# Editing a helical minibinder against a DUF4265 domain protein

The site on this DUF4265 domain-containing protein from Chitinophagaceae posed a problem of mixed chemistry. Nonpolar side chains on its strands lay among acidic and basic ones, so a binder had to cover greasy surface while accommodating the nearby charges. All structures and binding outcomes described here were computed, not measured.

Target sequence: MSNSKIVFTFSDINGDRHIENLWASQNGTCFRIENIPFFTPGIAYGDIVSVKEINGVLHFEQLIEPSGHSTVQMVFREEEDIIPSMKELEQMGCAWEASSSNKLIALNIPYDVQYAMVLNYLENGDEELKWTFREACMNHN

Starting binder sequence: MKIFSEEDLEELLRFLEEISEYLYERYPDSEAVIRFRREMRFFRFLIEEAENEEEREQIRAKLIHWMEERLEEILEELQ

This is the structural model for those sequences.
């Protein structure tokens, strides 16, 4: 991934707080997000965003065009459950990335995958205490 | 809420967990409330996996941002 990094922050009463950096490829004057966010809400793989360059660093400015994909962020209780569960989600059409953090997984749900089917699977695993999850970017319907 | 120790973050989490249960008792069919309640466990897991103060500070910032977004969503749904 020979792409640019875009810094994502948000402001609170204490000032600007860094969320994470996302990889992106240049798309004209905008950038296409090239990885699945682990922490950033409201952004999905493939989104087109604008940036503001400050001292040579690209900072997220605005979502320009949503890809239509949705993002779910998962934390597993046990590492050994990650691969079997991700294989099931891949069979449903999802993609995923592992963080350097032990049990944190970023899940991409493509726009043409039935969200309700994936959500039902995620809720079942949550009820079984296999993982927890956050619906970070809900672009489906 | 400028400086959080480990105990301060735990207190914030317990407070948010209490709010989530209160809202769920009042609005058990609200998708926003159900989501808020479920996602509280996501942050609980992140806290449990944190190994040092730097990670805990990063989780605190994400928790505050998440809390503001989800509470705003709940207020919009329930108005």
């Amino acid at each position: 991934m020979s792409n640019s990094k875009i810094v994502f922050t948000f402001s609170d009463i204490n000032g600007d707080r860094h969320i994470e950096n996302l990889w992106a490829s240049q798309n004209g004057t905008c950038f296409r997000i090239e990885n699945i966010p682990f922490f950033t809400p409201g952004i999905a793989y493939g989104d087109i965003v604008s940036v503001k360059e400050i001292n040579g660093v690209l900072h997220f400015e605005q979502l320009i065009e949503p890809s239509g994909h949705s993002t779910v962020q998962m934390v597993f209780r046990e590492e050994e459950d990650i691969i079997p569960s991700m294989k099931e989600l891949e069979q449903m059409g999802c993609a995923w990335e592992a963080s350097s953090s032990n049990k944190l997984i970023a899940l991409n749900i493509p726009y043409d995958v039935q969200y309700a089917m994936v959500l039902n699977y995620l809720e079942n695993g949550d009820e079984e205490l296999k993982w927890t999850f956050r619906e970070a970017c809900m672009n489906h319907n | 809420m400028k400086i959080f120790s480990e105990e301060d973050l735990e207190e914030l989490l317990r407070f948010l967990e209490e709010i989530s249960e209160y809202l769920y008792e009042r609005y058990p069919d609200s998708e926003a409330v159900i989501r808020f309640r479920r996602e509280m466990r996501f942050f609980r897991f992140l806290i449990e996996e944190a190994e040092n103060e730097e990670e805990r500070e990063q989780i605190r910032a994400k928790l505050i941002h998440w809390m503001e977004e989800r509470l705003e969503e709940i207020l919009e749904e329930l108005q």

The 79-residue binder faced the target with its second and third helices. Each design was made from, and compared with, the best so far, called the template. All edits were to the binder.

Design 1. L46R replaced a helix 2 leucine that rested against the target's Val75. The result was a large predicted loss, and no reliable binding pose emerged. A long, charged side chain probably suited this nonpolar spot poorly.

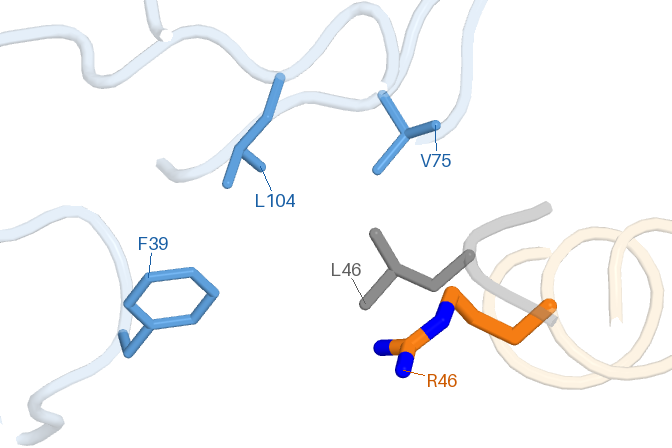
L46R beside target Phe39, Val75 and Leu104, with the old side chain gray, the new one orange and target residues blue. The close-ups each come from a single predicted structure, whose polar contacts are dashed; only those that persist from model to model count as bonds in the text.

Design 2. E39G/E49S changed two helix 2 glutamates. Glu39 lay against target Arg134 and hydrogen-bonded to the Glu135 backbone, despite their like charges, while Glu49 formed a salt bridge with target Lys103. Predicted affinity was lower, and the pose uncertain. Lost contacts or glycine's tendency to loosen helices could have been responsible.

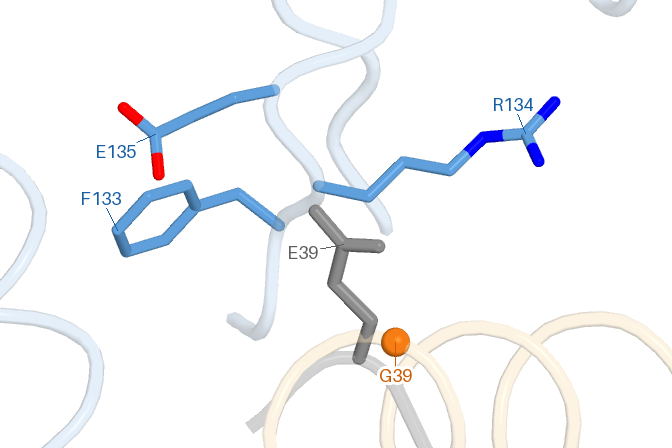
E39G near target Phe133, Arg134 and Glu135.

Design 3. R38K altered a helix 2 arginine that touched target Asp126 and Phe133 and paired with Glu135. The design was predicted to bind far more weakly, with no dependable pose. Since lysine kept the charge, arginine's reach and flat, hydrogen-bonding guanidinium group probably mattered.

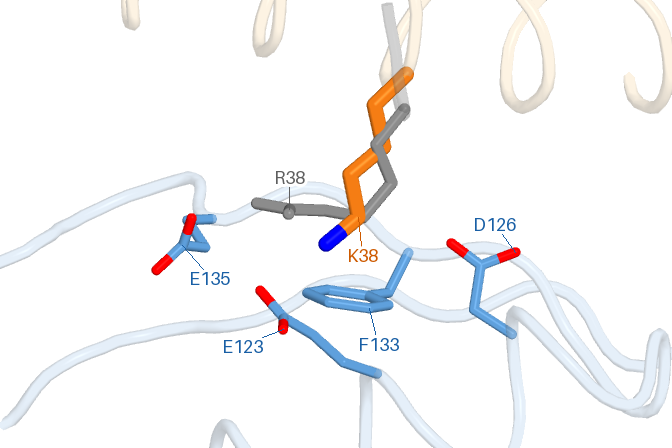
R38K among target Glu123, Asp126, Phe133 and Glu135.

Design 4. E57D shortened a helix 3 glutamate that had no lasting contact with the target. Predicted binding was essentially unchanged. Aspartate made no stable contact either, and the template was retained.

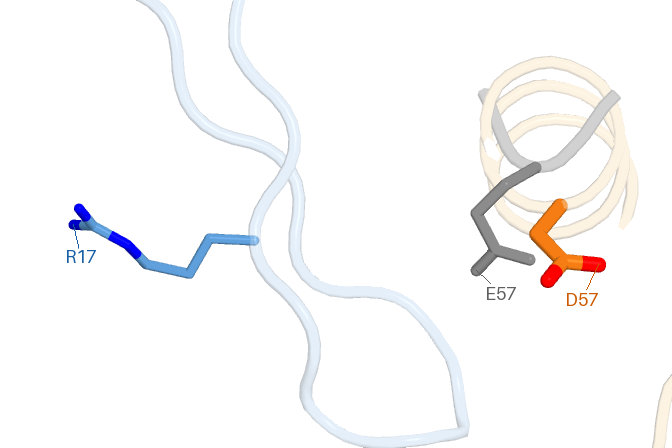
E57D near target Arg17.

Design 5. F42V/F43I replaced neighboring rings on helix 2. Phe42 nestled among target Gln73, Met74, Val75, Leu104, Thr132, Phe133 and Arg134, while Phe43 only grazed Arg134. The pair was predicted to weaken binding greatly, and no clear pose formed. Valine probably left the Phe42 pocket underfilled, though neither edit was tested alone.

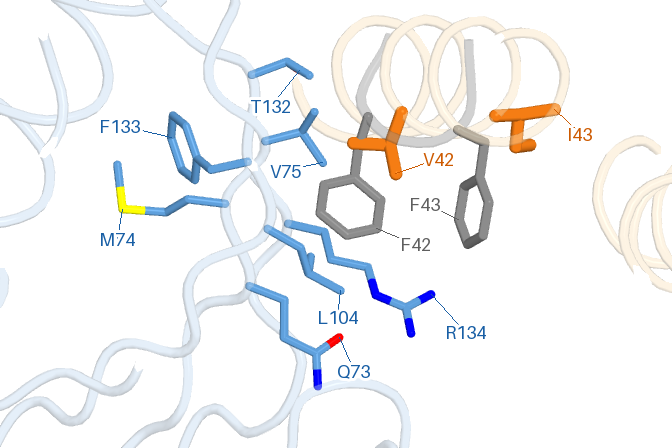
F42V/F43I with target Gln73, Met74, Val75, Leu104, Thr132, Phe133 and Arg134.

Design 6. I64E put an acid in place of a helix 3 isoleucine that had no persistent target contact. It gave a predicted gain and became the template. Glu64 sat near the like-charged target Asp12, and binder Ala61 lost its contact with target Arg17. These changes did not explain the gain.

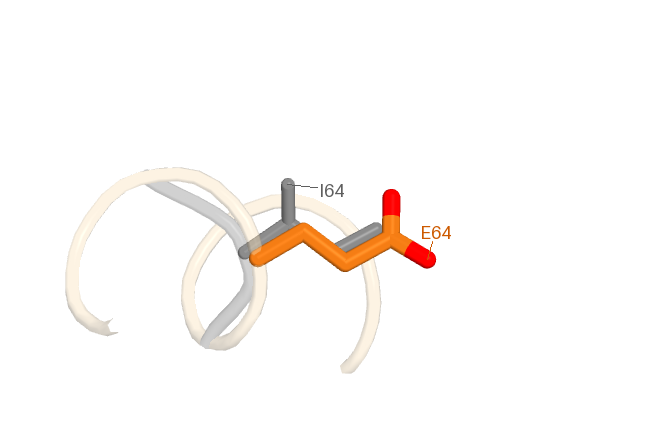
I64E, with no target residue near enough to be drawn.

Design 7. H65F/R70N changed two helix 3 residues. His65 had lain against target Phe10 and Pro41, and Arg70 had hydrogen-bonded to the backbone of target Glu135. Predicted affinity was much lower, and the binder could not be placed reliably. Asparagine may have been too short for that bond, or phenylalanine a poor fit.

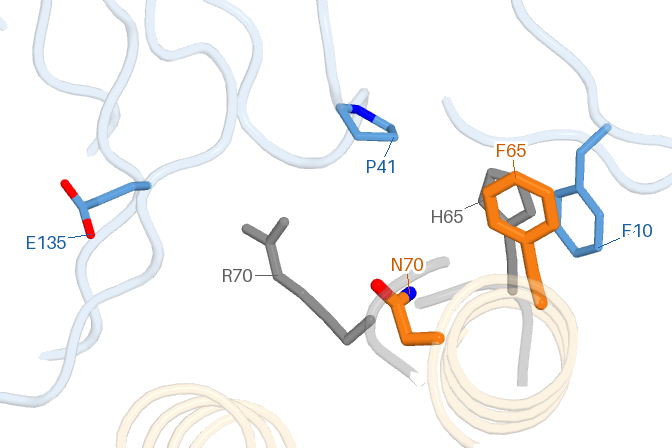
H65F/R70N with target Phe10, Pro41 and Glu135.

Design 8. F45D exchanged a helix 2 ring, which leaned on target Val75 and Arg77, for a small acid. The design was predicted to bind more tightly and became the template. Asp45 still touched Val75, formed a salt bridge with Arg77 and hydrogen-bonded to Thr132. Binder Leu46, Gln58 and Lys62 gained contacts, while Arg38 and His65 lost some. This polar rim apparently favored a complementary charge over nonpolar bulk.

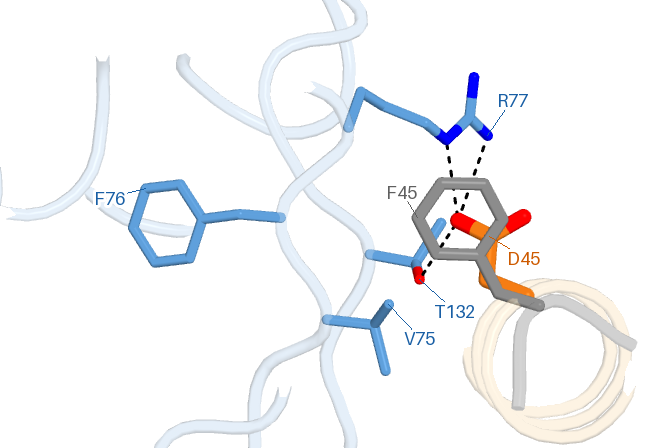
F45D beside target Val75, Phe76, Arg77 and Thr132.

Design 9. R38P/D45V removed Arg38, now paired with target Glu123 and Glu135, and Asp45, the partner of target Arg77 and Thr132. A large predicted loss followed, leaving the pose undetermined. Neither replacement could form salt bridges, and proline may also have distorted helix 2.

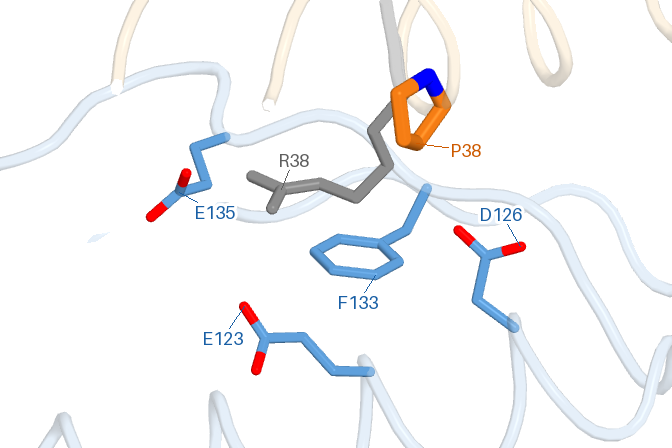
R38P laid onto the earlier design's pose, with target Glu123, Asp126, Phe133 and Glu135.

Design 10. R38L/E49Q neutralized Arg38, which bridged target Glu123 and Glu135, and Glu49, which paired with target Lys103. This was predicted to weaken binding sharply, with no trustworthy pose. Design 3 made the loss of arginine the likelier cause, but glutamine's share was unknown.

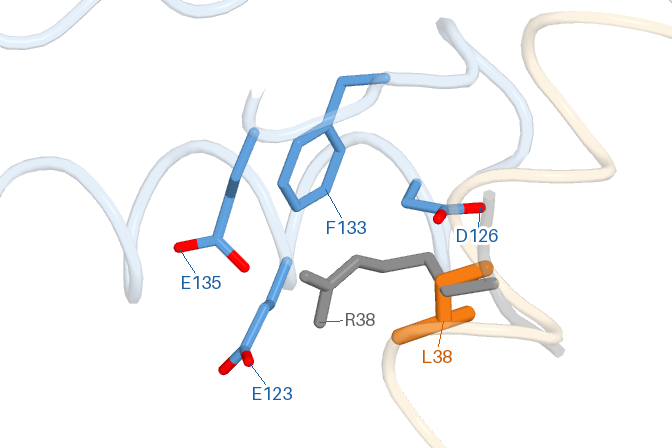
R38L superimposed on the earlier design's pose, with target Glu123, Asp126, Phe133 and Glu135.

Design 11. F42A/E57R cut the ring in the target's strand pocket down to a methyl group and reversed the charge of Glu57, which brushed target His18. Predicted affinity was far lower, and no convincing pose was found. An emptied pocket was the plausible reason, although Arg57 could have contributed.

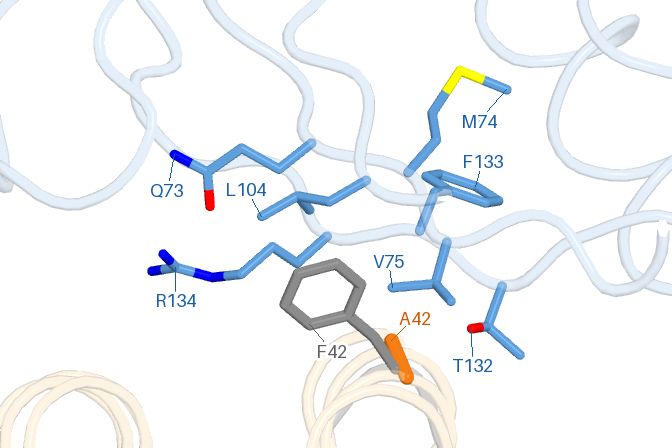
F42A laid onto the earlier design's pose, with target residues including Val75, Leu104 and Phe133.

Design 12. F42L/E57K changed the same pocket ring and lightly engaged glutamate, this time to leucine and lysine. The design was predicted to bind much more weakly, without a settled pose. Leucine's hydrophobicity may not have made up for the missing flat ring, but the charge reversal again clouded the comparison.

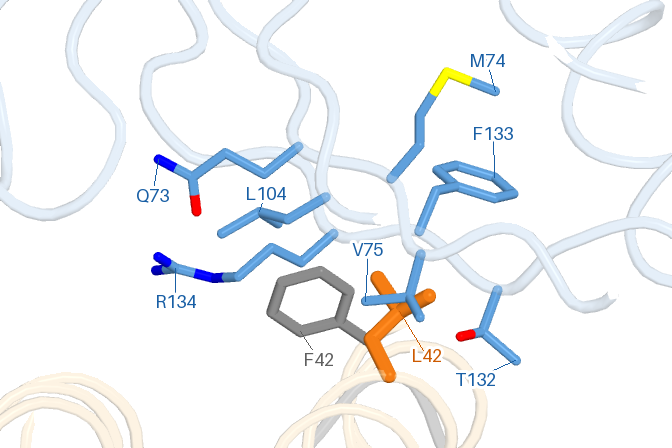
F42L superimposed on the earlier design's pose, with target residues including Val75, Leu104 and Phe133.

Design 13. A61R/E64N acted on helix 3. Ala61 now touched target Phe10, Asp12 and His18, while Glu64, still near Asp12, contacted Ile13 and hydrogen-bonded to its backbone. The outcome was a predicted loss. Arg61 pressed against the like-charged target Arg17, Asn64 held no stable contact, and binder Lys62 lost hydrogen bonds. Repulsion, crowding or the missing acid could each have contributed.

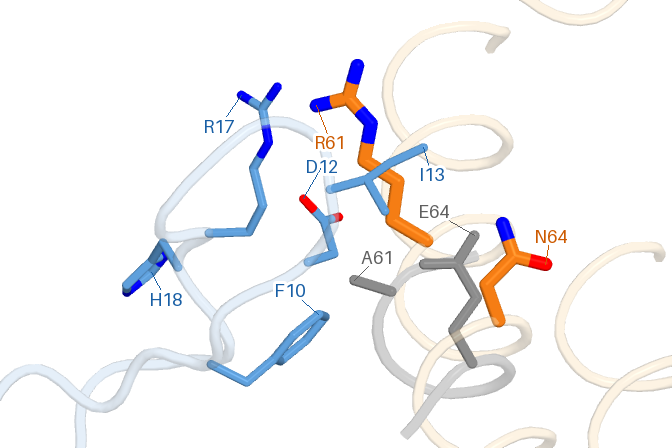
A61R/E64N with target Phe10, Asp12, Ile13, Arg17 and His18.

Design 14. Y22F/E49M removed the hydroxyl of a helix 1 tyrosine with no regular target contact and replaced the glutamate paired with target Lys103. Predicted affinity was much higher, and both edits entered the template. Met49 lay against target Val75 and Lys103, while Phe22 stayed out of the interface. Binder Glu57 gained a salt bridge with target Arg17, and Leu46 traded Val75 for Phe39. Covering Val75 and lysine's hydrocarbon stem may have been worth more than an exposed ion pair, though an indirect effect of Phe22 remained possible.

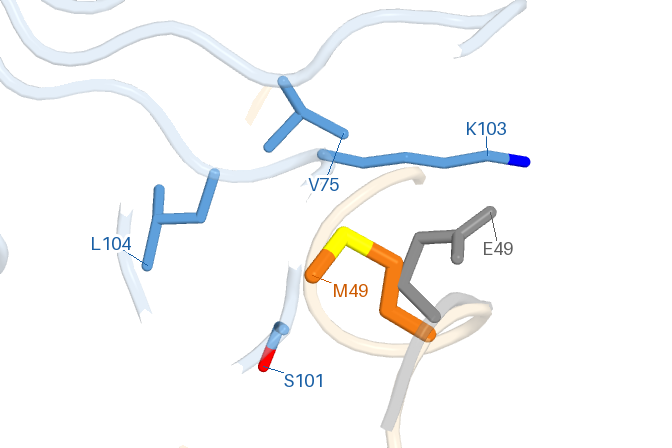
E49M beside target Val75, Ser101, Lys103 and Leu104.

Design 15. M40A/K62V shortened Met40 on helix 2, which had no consistent target contact, and Lys62 on helix 3, which touched target Ile19 and Phe39 and hydrogen-bonded to the Ile19 backbone. The pair was predicted to strengthen binding and was carried forward. Ala40 remained uninvolved. Val62 kept the Ile19 contact, while binder Gln58 took up the backbone bond and touched Phe39. A compact, uncharged residue may have suited this greasy patch, but the edits were not separated.

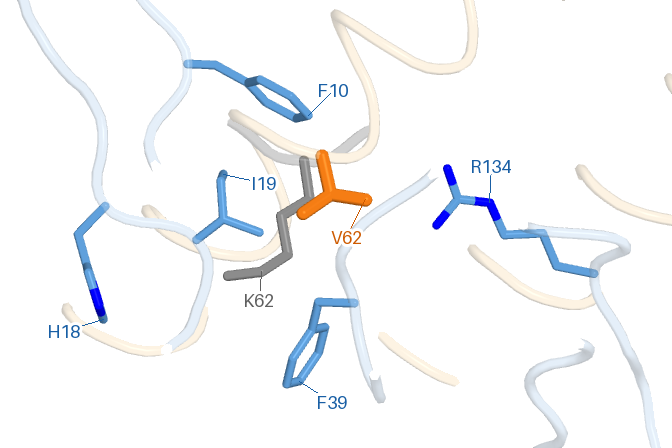
K62V with target Phe10, His18, Ile19, Phe39 and Arg134.

Design 16. E73R reversed the charge of a helix 3 glutamate that just reached target Met138. Predicted affinity stayed about level, and the edit was not kept. Arginine found no lasting partner, suggesting that charge mattered little here.

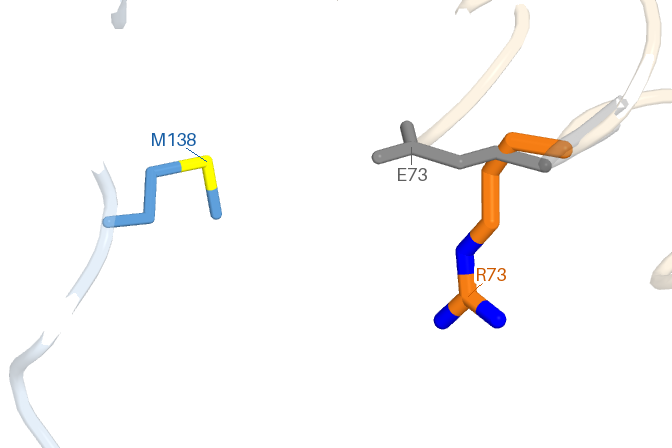
E73R near target Met138.

Design 17. F42M/A61G replaced the pocket phenylalanine and the alanine now resting on target Arg17. The design was predicted to bind more weakly. Met42 kept most of the pocket contacts but missed Leu104, and Gly61 only skimmed Phe10 and Arg17. Binder Phe43 and Asp45 also lost packing. Methionine probably filled the pocket less completely, and glycine may have loosened helix 3.

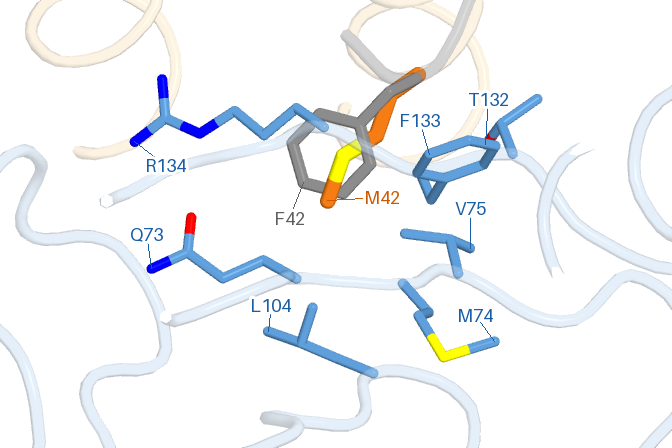
F42M among target Gln73, Met74, Val75, Leu104, Thr132, Phe133 and Arg134.

Design 18. E73L made the glutamate at the edge of target Met138 nonpolar. There was no appreciable predicted change, so the template stood. Leucine did not settle against the target either, consistent with a peripheral position.

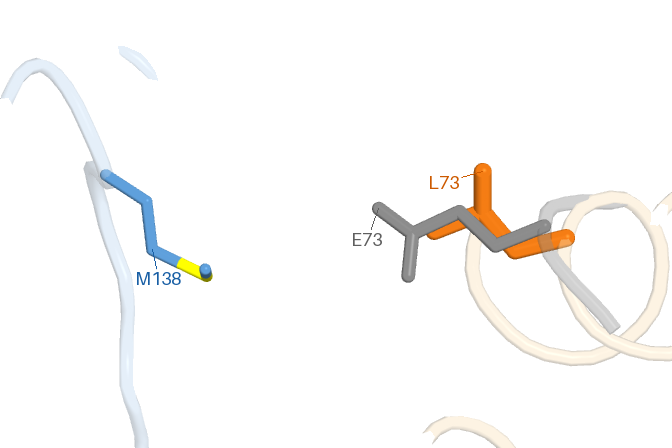
E73L near target Met138.

Design 19. R38M/E69Q replaced Arg38, which paired with target Glu123 and Glu135 and touched Asp126 and Phe133, and helix 3 Glu69, which grazed target Pro41. The combination was predicted to weaken binding. Met38 kept only Phe133, and Gln69 had no stable contact, although binder His65 picked up Pro41. The missing salt bridges were the likeliest cause.

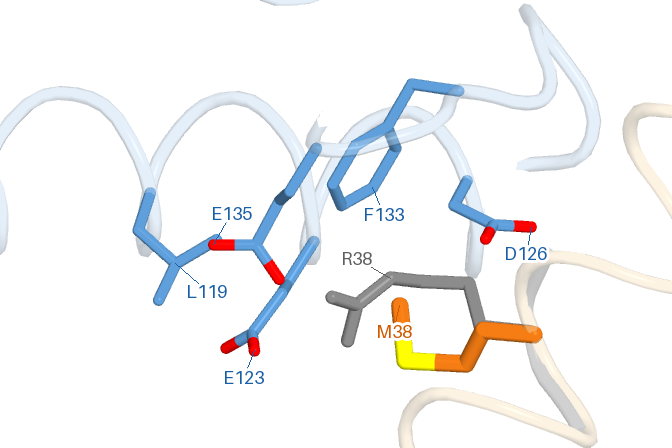
R38M with target Leu119, Glu123, Asp126, Phe133 and Glu135.

Design 15 was the best overall, carrying Y22F/M40A/F45D/E49M/K62V/I64E. It was predicted to bind far more tightly than the starting binder, with a confidently modelled interface in which Glu64 now paired with target Arg17.

Final binder sequence: MKIFSEEDLEELLRFLEEISEFLYERYPDSEAVIRFRREARFFRDLIEMAENEEEREQIRAVLEHWMEERLEEILEELQ

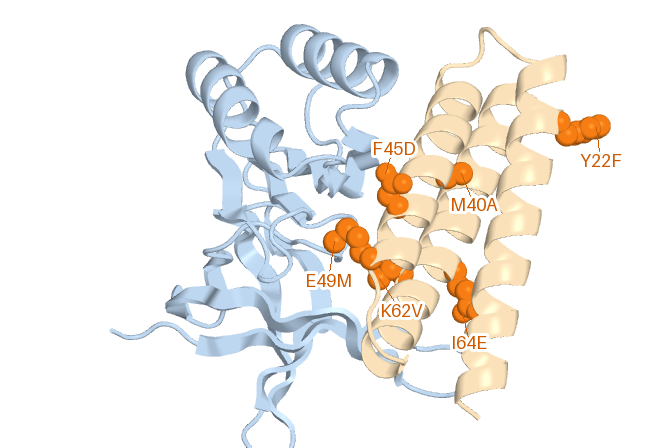
The final complex, with the target pale blue, the binder pale orange and side chains differing from the start as orange spheres.

The predictions favored an interface centered on helix 2, with phenylalanine at binder position 42 filling the pocket around target Val75, Leu104 and Phe133. Arginine was preferred at 38, facing target Glu123 and Glu135. Binder Arg35, Arg41 and Arg70, none tested alone, also engaged target Glu135 or Asp126. Beside the pocket, the predictions favored aspartate at 45 for target Arg77 and Thr132, leucine at 46 and, on paired evidence, methionine at 49. On helix 3 they favored glutamate at 64 and, less certainly, alanine at 61 and valine at 62, while position 73 was tolerant.

The clearest edits to avoid, by these predictions, were arginine at 46 and even a conservative lysine at 38. Replacing Phe42, placing glycine or proline in the contact helices, adding a positive charge beside target Arg17, and changing His65 with Arg70 all accompanied predicted losses, though always as paired edits.